Reshaping a nanobody against Arabidopsis GEK1

The surface that this nanobody covered on GEK1, a D-aminoacyl-tRNA deacylase from Arabidopsis thaliana, consisted mostly of loops. It offered exposed backbone, several histidines, a few positive charges and scattered nonpolar side chains. All structures and binding outcomes described here were computational estimates, and none was measured.

Target sequence: MVTLIVATTADPASINPAAALLAMPGWTAGPILPPDIKSFSNKQTRVIQHDRSIVKEDDLDLRWEEATGEVVDEVIFLSRHTAVSNRPALTVHPIGVLHLKDGESPPQGGKPGWAALPSTRIGPWFRLLKKMAEAHGLVPEFEITLEATHHGPITNKPTMFLEIGSTEEYWKRQDAAQVMALLMWEGLGLGGSEEVGKWKSETGKRKVLLGIGGGHYAPRHMDIALKDDIWVGHLLSGYSLPMEDPTQTKTTPGENYIGGNWRQSIKAAFEATKASFPGGEILAHLDHKSFKGWQKKAITEFLAEESINVGKPNDFT

Starting nanobody: EVQLVESGGGLVQPGGSLRLSCAASGFTFSSYEMSWVRQAPGKGLEWVAVIYSGGSETDYVDSVKGRFTISRDNAKKSLYLQMNSLRAEDTAVYYCARISEDFDSGYYGMDVRGQGTLVTVSS

Modelled complex:
Amino acid sequence: MVTLIVATTADPASINPAAALLAMPGWTAGPILPPDIKSFSNKQTRVIQHDRSIVKEDDLDLRWEEATGEVVDEVIFLSRHTAVSNRPALTVHPIGVLHLKDGESPPQGGKPGWAALPSTRIGPWFRLLKKMAEAHGLVPEFEITLEATHHGPITNKPTMFLEIGSTEEYWKRQDAAQVMALLMWEGLGLGGSEEVGKWKSETGKRKVLLGIGGGHYAPRHMDIALKDDIWVGHLLSGYSLPMEDPTQTKTTPGENYIGGNWRQSIKAAFEATKASFPGGEILAHLDHKSFKGWQKKAITEFLAEESINVGKPNDFT
Amino acid sequence: EVQLVESGGGLVQPGGSLRLSCAASGFTFSSYEMSWVRQAPGKGLEWVAVIYSGGSETDYVDSVKGRFTISRDNAKKSLYLQMNSLRAEDTAVYYCARISEDFDSGYYGMDVRGQGTLVTVSS
């Protein structure tokens, strides 16, 4: 029952936070995973360091189990963030490749139509990261944000990415790397404090956000994620919800009203979110301004058909 | 300012070869994954190949595996696509793209900036 933290020497925004964490007390050398992946152990946490692109090393959770006999409970990836804007950012997000159909190759890892199990820590650690970044003087220089669900690699346990962006100057920032290390140190309870963001099945129903629509940085859903006691599952931006305009195609009577992968995307993200949050109250929150009327109607009807509850911002309390 | 300038397209017979080039400027080229995308007449964009920042890791759409080779020269800030055994269905405008995690931009994170280079495969 271990947390697996994954870093790559190919990326300063990955290896520098890992190095900062490993400089804290209690680490010992662990086994070498095939082919030559170094590992380190502290309590229930394992850090591995490979040398490939972060999205190319699939199934590290299963490979850890095979090599060591230890069951992995969750995977945390440390990575750079890239953006067209080049603005500095610290980000947290779940992974998946929901915009592609069977038979299409995902250029950034993962597999078509797949949503990884989201880490339960995404919401709580996003809030903690924001507080830590503020306390350490990184705000407003760095934007602290969620990202919508995207890319690989393939994992089999609850997963999230922690990222520093968005250019080489900022990827190398040691103060940002230190804040990410402190996030992991405190969030995993390595210093002896209570860990943050672990889901416990015995508590009453808690609200879990499933974001539907909006842009990559999920601004409307992020307002909800900032509320106390709100947990975050998948966040499906518009690019994960391909919908074919019915005015561009003739449809026969029956089930094929609106084409595209949007039903499969919602279903995959909902099922993965449900699996990560047993007993949780999952509420789909629609970014209404990102949808045309025919899209909103179709999505709302599908959510009702699938018995997926819709939440307005006030329902997240 | 980020610039990507494609070249090397042309008219070629089926079974022929072409080598495309992309000259990059305005960003730290060696730090980015780079990709080729193409647009066939009357069709949308299609991802073709990606090469990761270290230059040793690559991936391809199934229809071009074994025929196309993506490569990069970080010192020259250049991206290449060697296209062998060309087929009529490879006819397209080919674009060089910088990979960005901001999937709102371009084609699913593929930041297309240039005018592209036309490849026509015709007997």

Residues are numbered sequentially along each chain, not by an antibody scheme. At the start, the binder's E33, E57 and D59 formed salt bridges with target R80, R52 and K56, respectively. Its third binding loop, CDR3, lay against the target loops bearing T82, Q108 and H216. Each trial made one or more swaps in the template, meaning the best design so far, and was judged against it.

Trial 1 made the swap F103Y in CDR3, where the phenylalanine rested against target Q108, H150 and Y239. By the model, the variant was about as likely to bind as the template, which was kept. The tyrosine retained all three neighbours and added a hydrogen bond to target Q108, while nearby hydrogen bonds shifted toward the backbone of target V84. The added hydroxyl's bond may only have repaid the cost of taking it out of water.

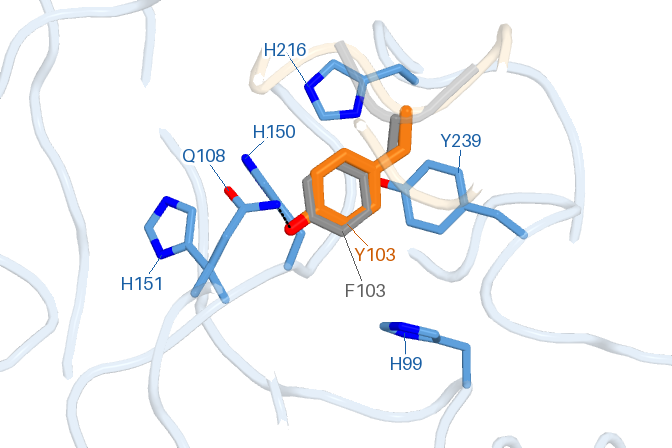
F103Y is shown near target Q108, H150 and Y239, with the old side chain gray, the new one orange and target residues blue. The close-ups each come from a single predicted structure, whose polar contacts are dashed; some don't hold up in repeat predictions, and the text doesn't count them.

Trial 2 combined S53P, G55D and E57D in CDR2. Binder S53 grazed target R80 and G55 had no lasting contact, whereas E57 paired with target R52, lay against K56 and hydrogen-bonded to the backbone of target S53. The model rated this design less likely to bind. The nanobody adopted a different pose, with P53 against target G214 and G215, D55 against K289, and D57 paired with R220. A shorter acid or a stiffer loop might have disfavored the original fit, but the swaps were not tested separately.

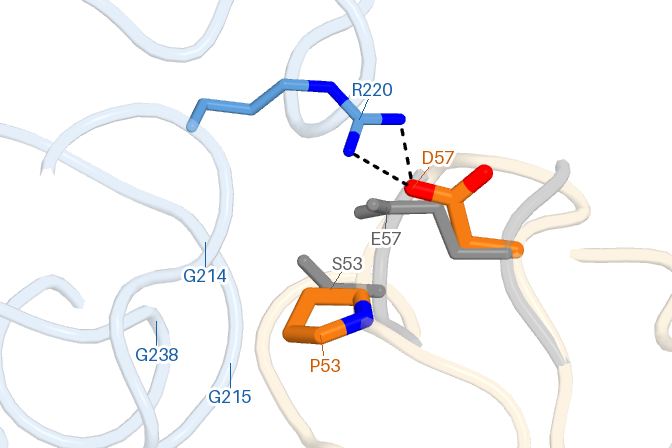
E57D and S53P are shown near target G214, G215 and R220, with the old binder laid onto the new pose.

Trial 3 lengthened a CDR3 acid with D104E. The aspartate sat against target G215 and H216 and hydrogen-bonded to the latter's backbone. Binding became less likely, by the model. The glutamate kept that bond but no longer touched G215, and other losses included the contact between binder F103 and target Q108. So close to the target's backbone, an extra methylene probably nudged the loop out of place.

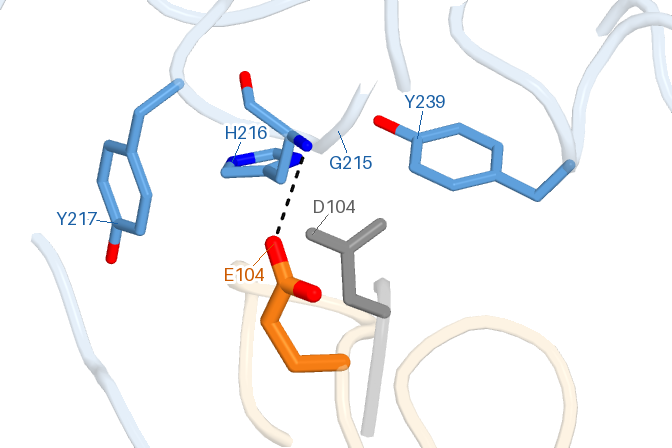
D104E is shown beside target G215, H216, Y217 and Y239.

Trial 4 brought R98S, E101H and D102L into CDR3. R98 only brushed target A83, V84 and N86. E101 hydrogen-bonded to target H81, T82 and H216 and touched H151, despite lying near the acids E147 and E163. D102 made a backbone hydrogen bond with target T82 and touched A83 and Y217. The variant was far less likely to bind, by the model, and could not be placed reliably on the target. The two binder acids may have suited this histidine-rich site, or R98 may have supported the loop's shape.

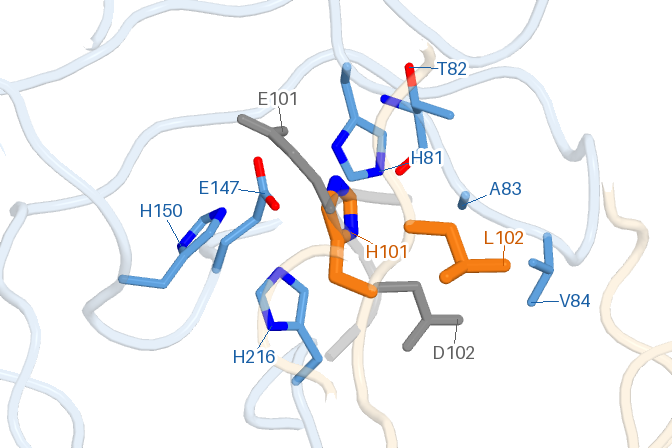
E101H and D102L are shown with target H81, T82, A83 and H216.

Trial 5 joined S30D in CDR1 with F103W and S105T in CDR3. Binder S30 had no regular partner, F103 lay against target Q108, H150 and Y239, and binder S105 touched target V84. The model made this design slightly more likely to bind, and it became the template. The tryptophan kept the old contacts and also reached target H99, while D30 stayed free and T105 only skimmed V84. The larger ring plausibly filled its site better, though the small gain could not be assigned to one swap.

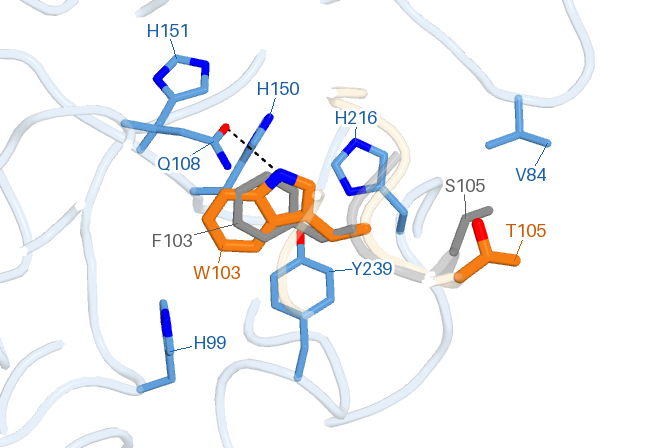
F103W and S105T are shown with target V84, H99, Q108, H150 and Y239.

Trial 6 applied Y32Q in CDR1 and I99S, E101N and T105V in CDR3. Y32 leaned on target T82 and W171, I99 met Q108, the backbone of E101 bonded to T82 and H216, and T105 skimmed V84. By the model, the result was far less likely to bind, and no dependable pose emerged. Replacing two packing side chains with smaller polar ones could have been responsible, as could losing the glutamate.

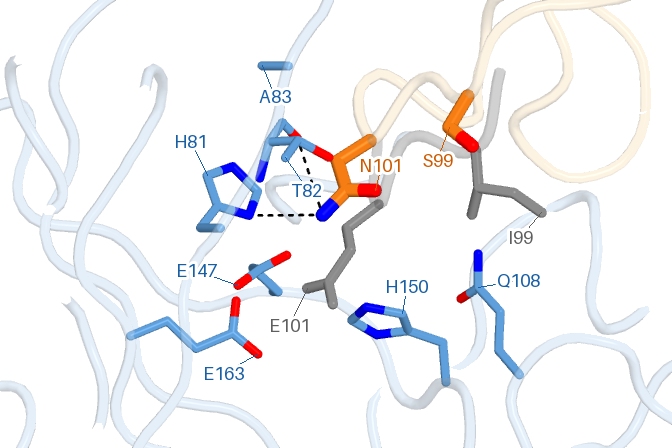
E101N and I99S are shown near target H81, T82 and Q108.

Trial 7 introduced S31Q and Y32L in CDR1, with E101Y, D104Q and M110I in CDR3. S31 bonded through its backbone to target R80 and, like Y32, touched W171. Y32 and E101 met target T82, E101 and D104 bonded to H216, and M110 rested on P107. This design was also far less likely to bind, by the model, which found no convincing placement for it. All three variants that replaced E101 had fared this way, suggesting that the glutamate mattered, although it was never changed alone.

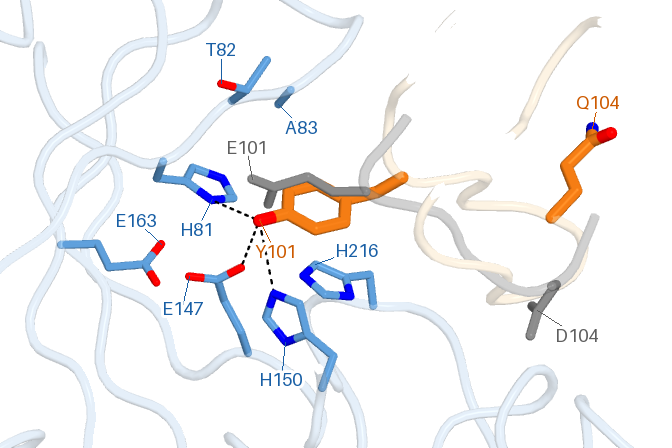
E101Y and D104Q are shown near target H81, T82 and H216, with the old binder laid onto the new pose.

Trial 8 combined S31N in CDR1 with I99M, S100T, T105Y and Y107W in CDR3. S31 contacted target R80 and W171, I99 touched Q108, S100 bonded to the backbone of T82, and T105 grazed V84. Binder Y107 had no consistent target contact. The model judged the variant far more likely to bind, and all five swaps passed into the template.

N31 kept the serine's contacts and added a hydrogen bond to target E168, as a longer side chain with an amide donor can. M99 stayed on target Q108, T100 traded its hydrogen bond for packing against T82 and A83, and Y105 settled on V84. Binder D102 also gained contacts with V84, while Y32 lost target W171 and M110 lost P107. W107 found no steady partner. A closer fit around target T82 to V84 was one plausible reason for the gain, but the credit belonged to the set.

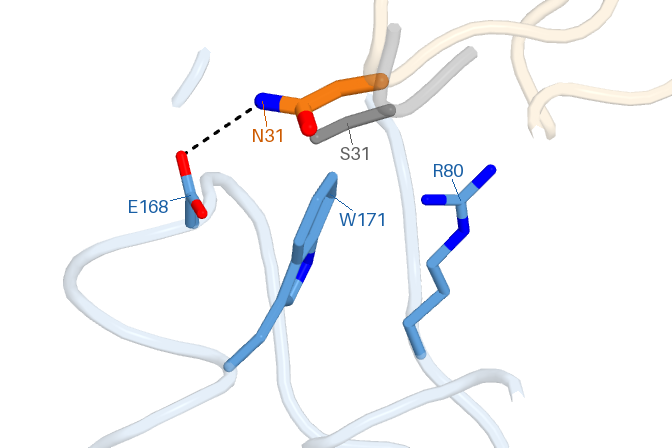
S31N is shown with target R80, E168 and W171.

Trial 9 paired T58K in CDR2 with W107Y in CDR3. T58 lightly touched target K56, and W107 had no persistent contact. By the model, binding was far less likely, and the pose became uncertain. A lysine near target K56 could have been repelled, or the tryptophan could have had an indirect role in shaping CDR3.

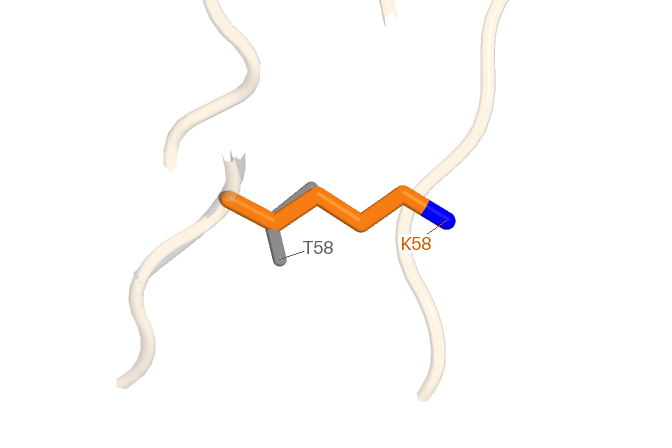
T58K is shown with the old binder laid onto the new pose and no target residue close enough to draw.

Trial 10 tried W107Y with V50I, at a CDR2 valine that just reached target P107. Again the design was far less likely to bind, by the model, and had no trustworthy pose. The larger isoleucine might have crowded its neighbours, but the swap shared with the previous trial drew suspicion to binder position 107.

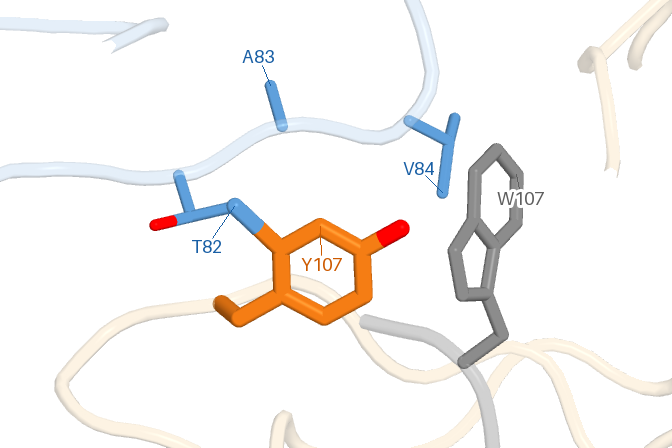
W107Y is shown near target T82, A83 and V84, with the old binder laid onto the new pose.

Trial 11 made the single swap S53T in CDR2, where the serine had only marginal contact with target R80. The model found the variant more likely to bind, and it became the template. The threonine touched R80 just as lightly, so the contacts did not explain the gain. Its branched side chain may have steadied the loop while keeping the hydroxyl and backbone amide hydrogen that the earlier proline lacked.

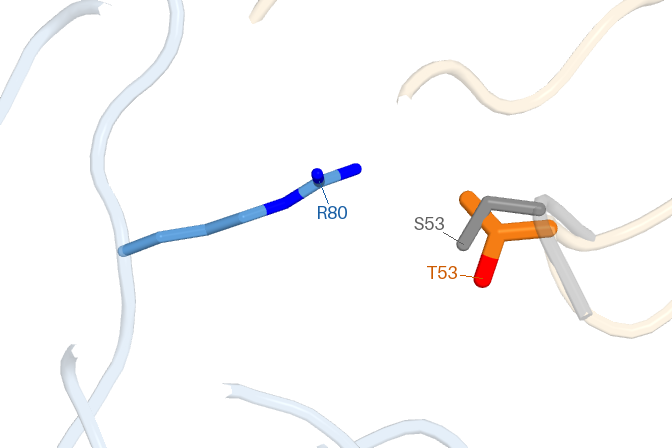
S53T is shown beside target R80.

Trial 12 grouped D30S in CDR1, S56Q in CDR2 and W107Y in CDR3. None of the old residues held a steady contact with the target. The variant came out far less likely to bind, by the model, with no reliable pose. Three different combinations containing W107Y had now fallen sharply, which suggested a structural role for the tryptophan. Tyrosine had been compatible with the starting pose, so any need for tryptophan probably arose alongside the other CDR3 swaps.

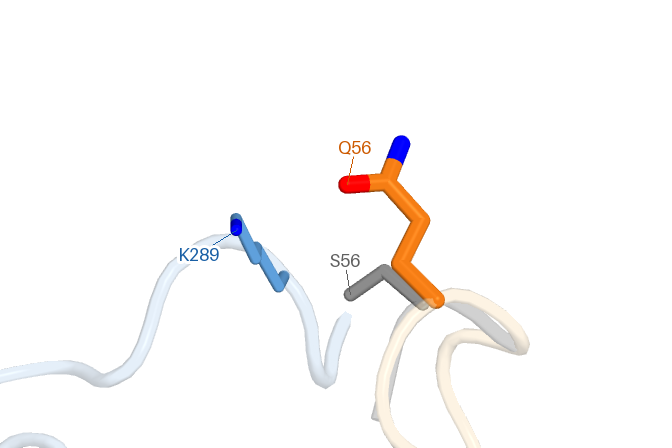
S56Q is shown near target K289, with the old binder laid onto the new pose.

Trial 13 tested Y108I in CDR3. The tyrosine lay against target H99 and Y239, and its backbone hydrogen-bonded to target Q108. By the model, this one swap left the nanobody far less likely to bind. No pose was certain enough to reveal new contacts. A shorter, branched side chain probably could not replace a flat ring against two aromatic neighbours, and it may also have disturbed the backbone bond.

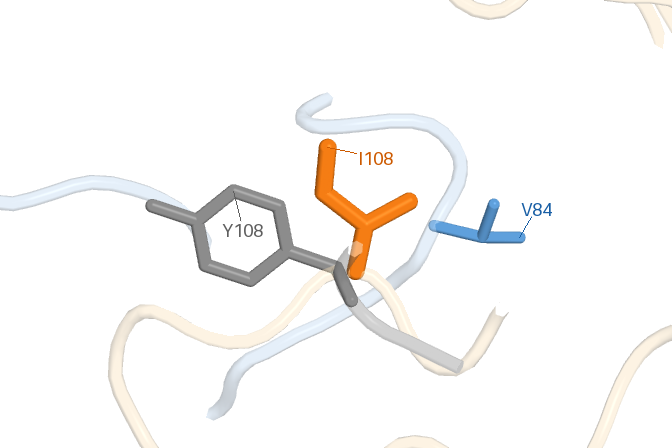
Y108I is shown near target V84, with the old binder laid onto the new pose.

Trial 14 tested W103M in CDR3, where the tryptophan touched target H99, Q108, H150 and Y239. The modelled likelihood of binding was about unchanged, and the template stayed. The methionine kept target H150 and Y239 and exchanged the other two for H216, while binder T100 lost its packing on target T82 and A83 and gained a backbone bond to Q108. With phenylalanine and tyrosine also performing alike, this site appeared to accept a range of bulky side chains.

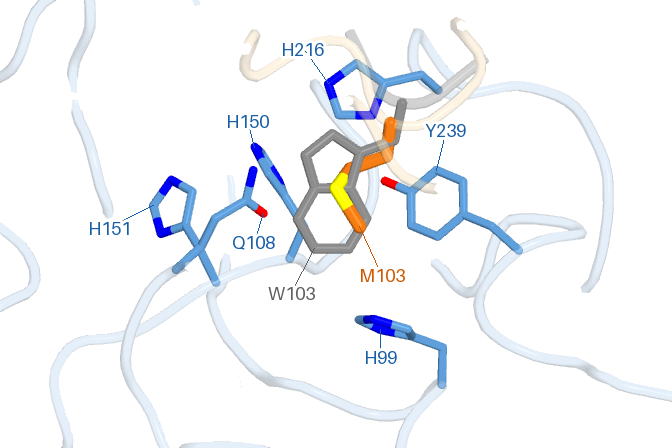
W103M is shown among target H99, Q108, H150, H216 and Y239.

The best design overall was the template from trial 11, carrying S30D, S31N, S53T, I99M, S100T, F103W, S105Y and Y107W. By the model, it was far more likely to bind than the starting nanobody, and its interface was predicted with confidence.

Final nanobody: EVQLVESGGGLVQPGGSLRLSCAASGFTFDNYEMSWVRQAPGKGLEWVAVIYTGGSETDYVDSVKGRFTISRDNAKKSLYLQMNSLRAEDTAVYYCARMTEDWDYGWYGMDVRGQGTLVTVSS

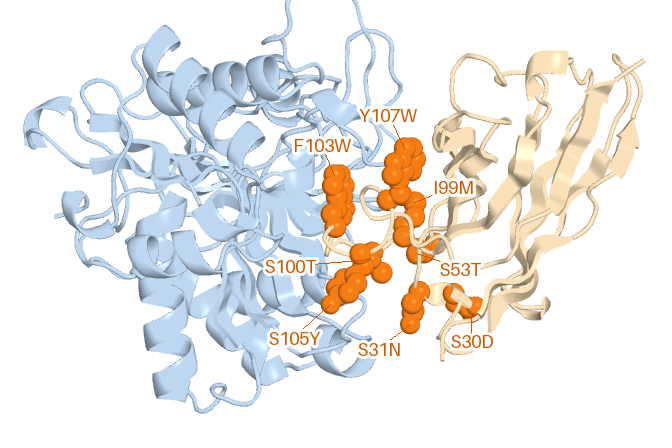
The final complex is shown with the target pale blue, the binder pale orange and the side chains that differ from the start as orange spheres.

The predictions favored a binder whose CDR3 carried the core of the interface. That meant E101 and D102 along target H81 to V84, a short acid at 104 against target G215 and H216, and an aromatic ring at 108 against target H99 and Y239. Binder position 103 accepted several large, mostly nonpolar side chains. N31, M99, T100, Y105 and W107 were favored as a group, and threonine at 53 on its own. Around this core, the binder's acids at 33, 57 and 59 met the target's positive charges, and its W47 and Y52 supplied aromatic packing.

The predictions disfavored lengthening binder D104 or replacing the ring of Y108 with isoleucine. Less certainly, because those swaps came in groups, they disfavored replacing E101, remodelling CDR2 with proline and aspartates, and returning W107 to tyrosine in the revised loop. Binder positions 53 and 107 also suggested that a residue with little target contact should not be assumed free to change.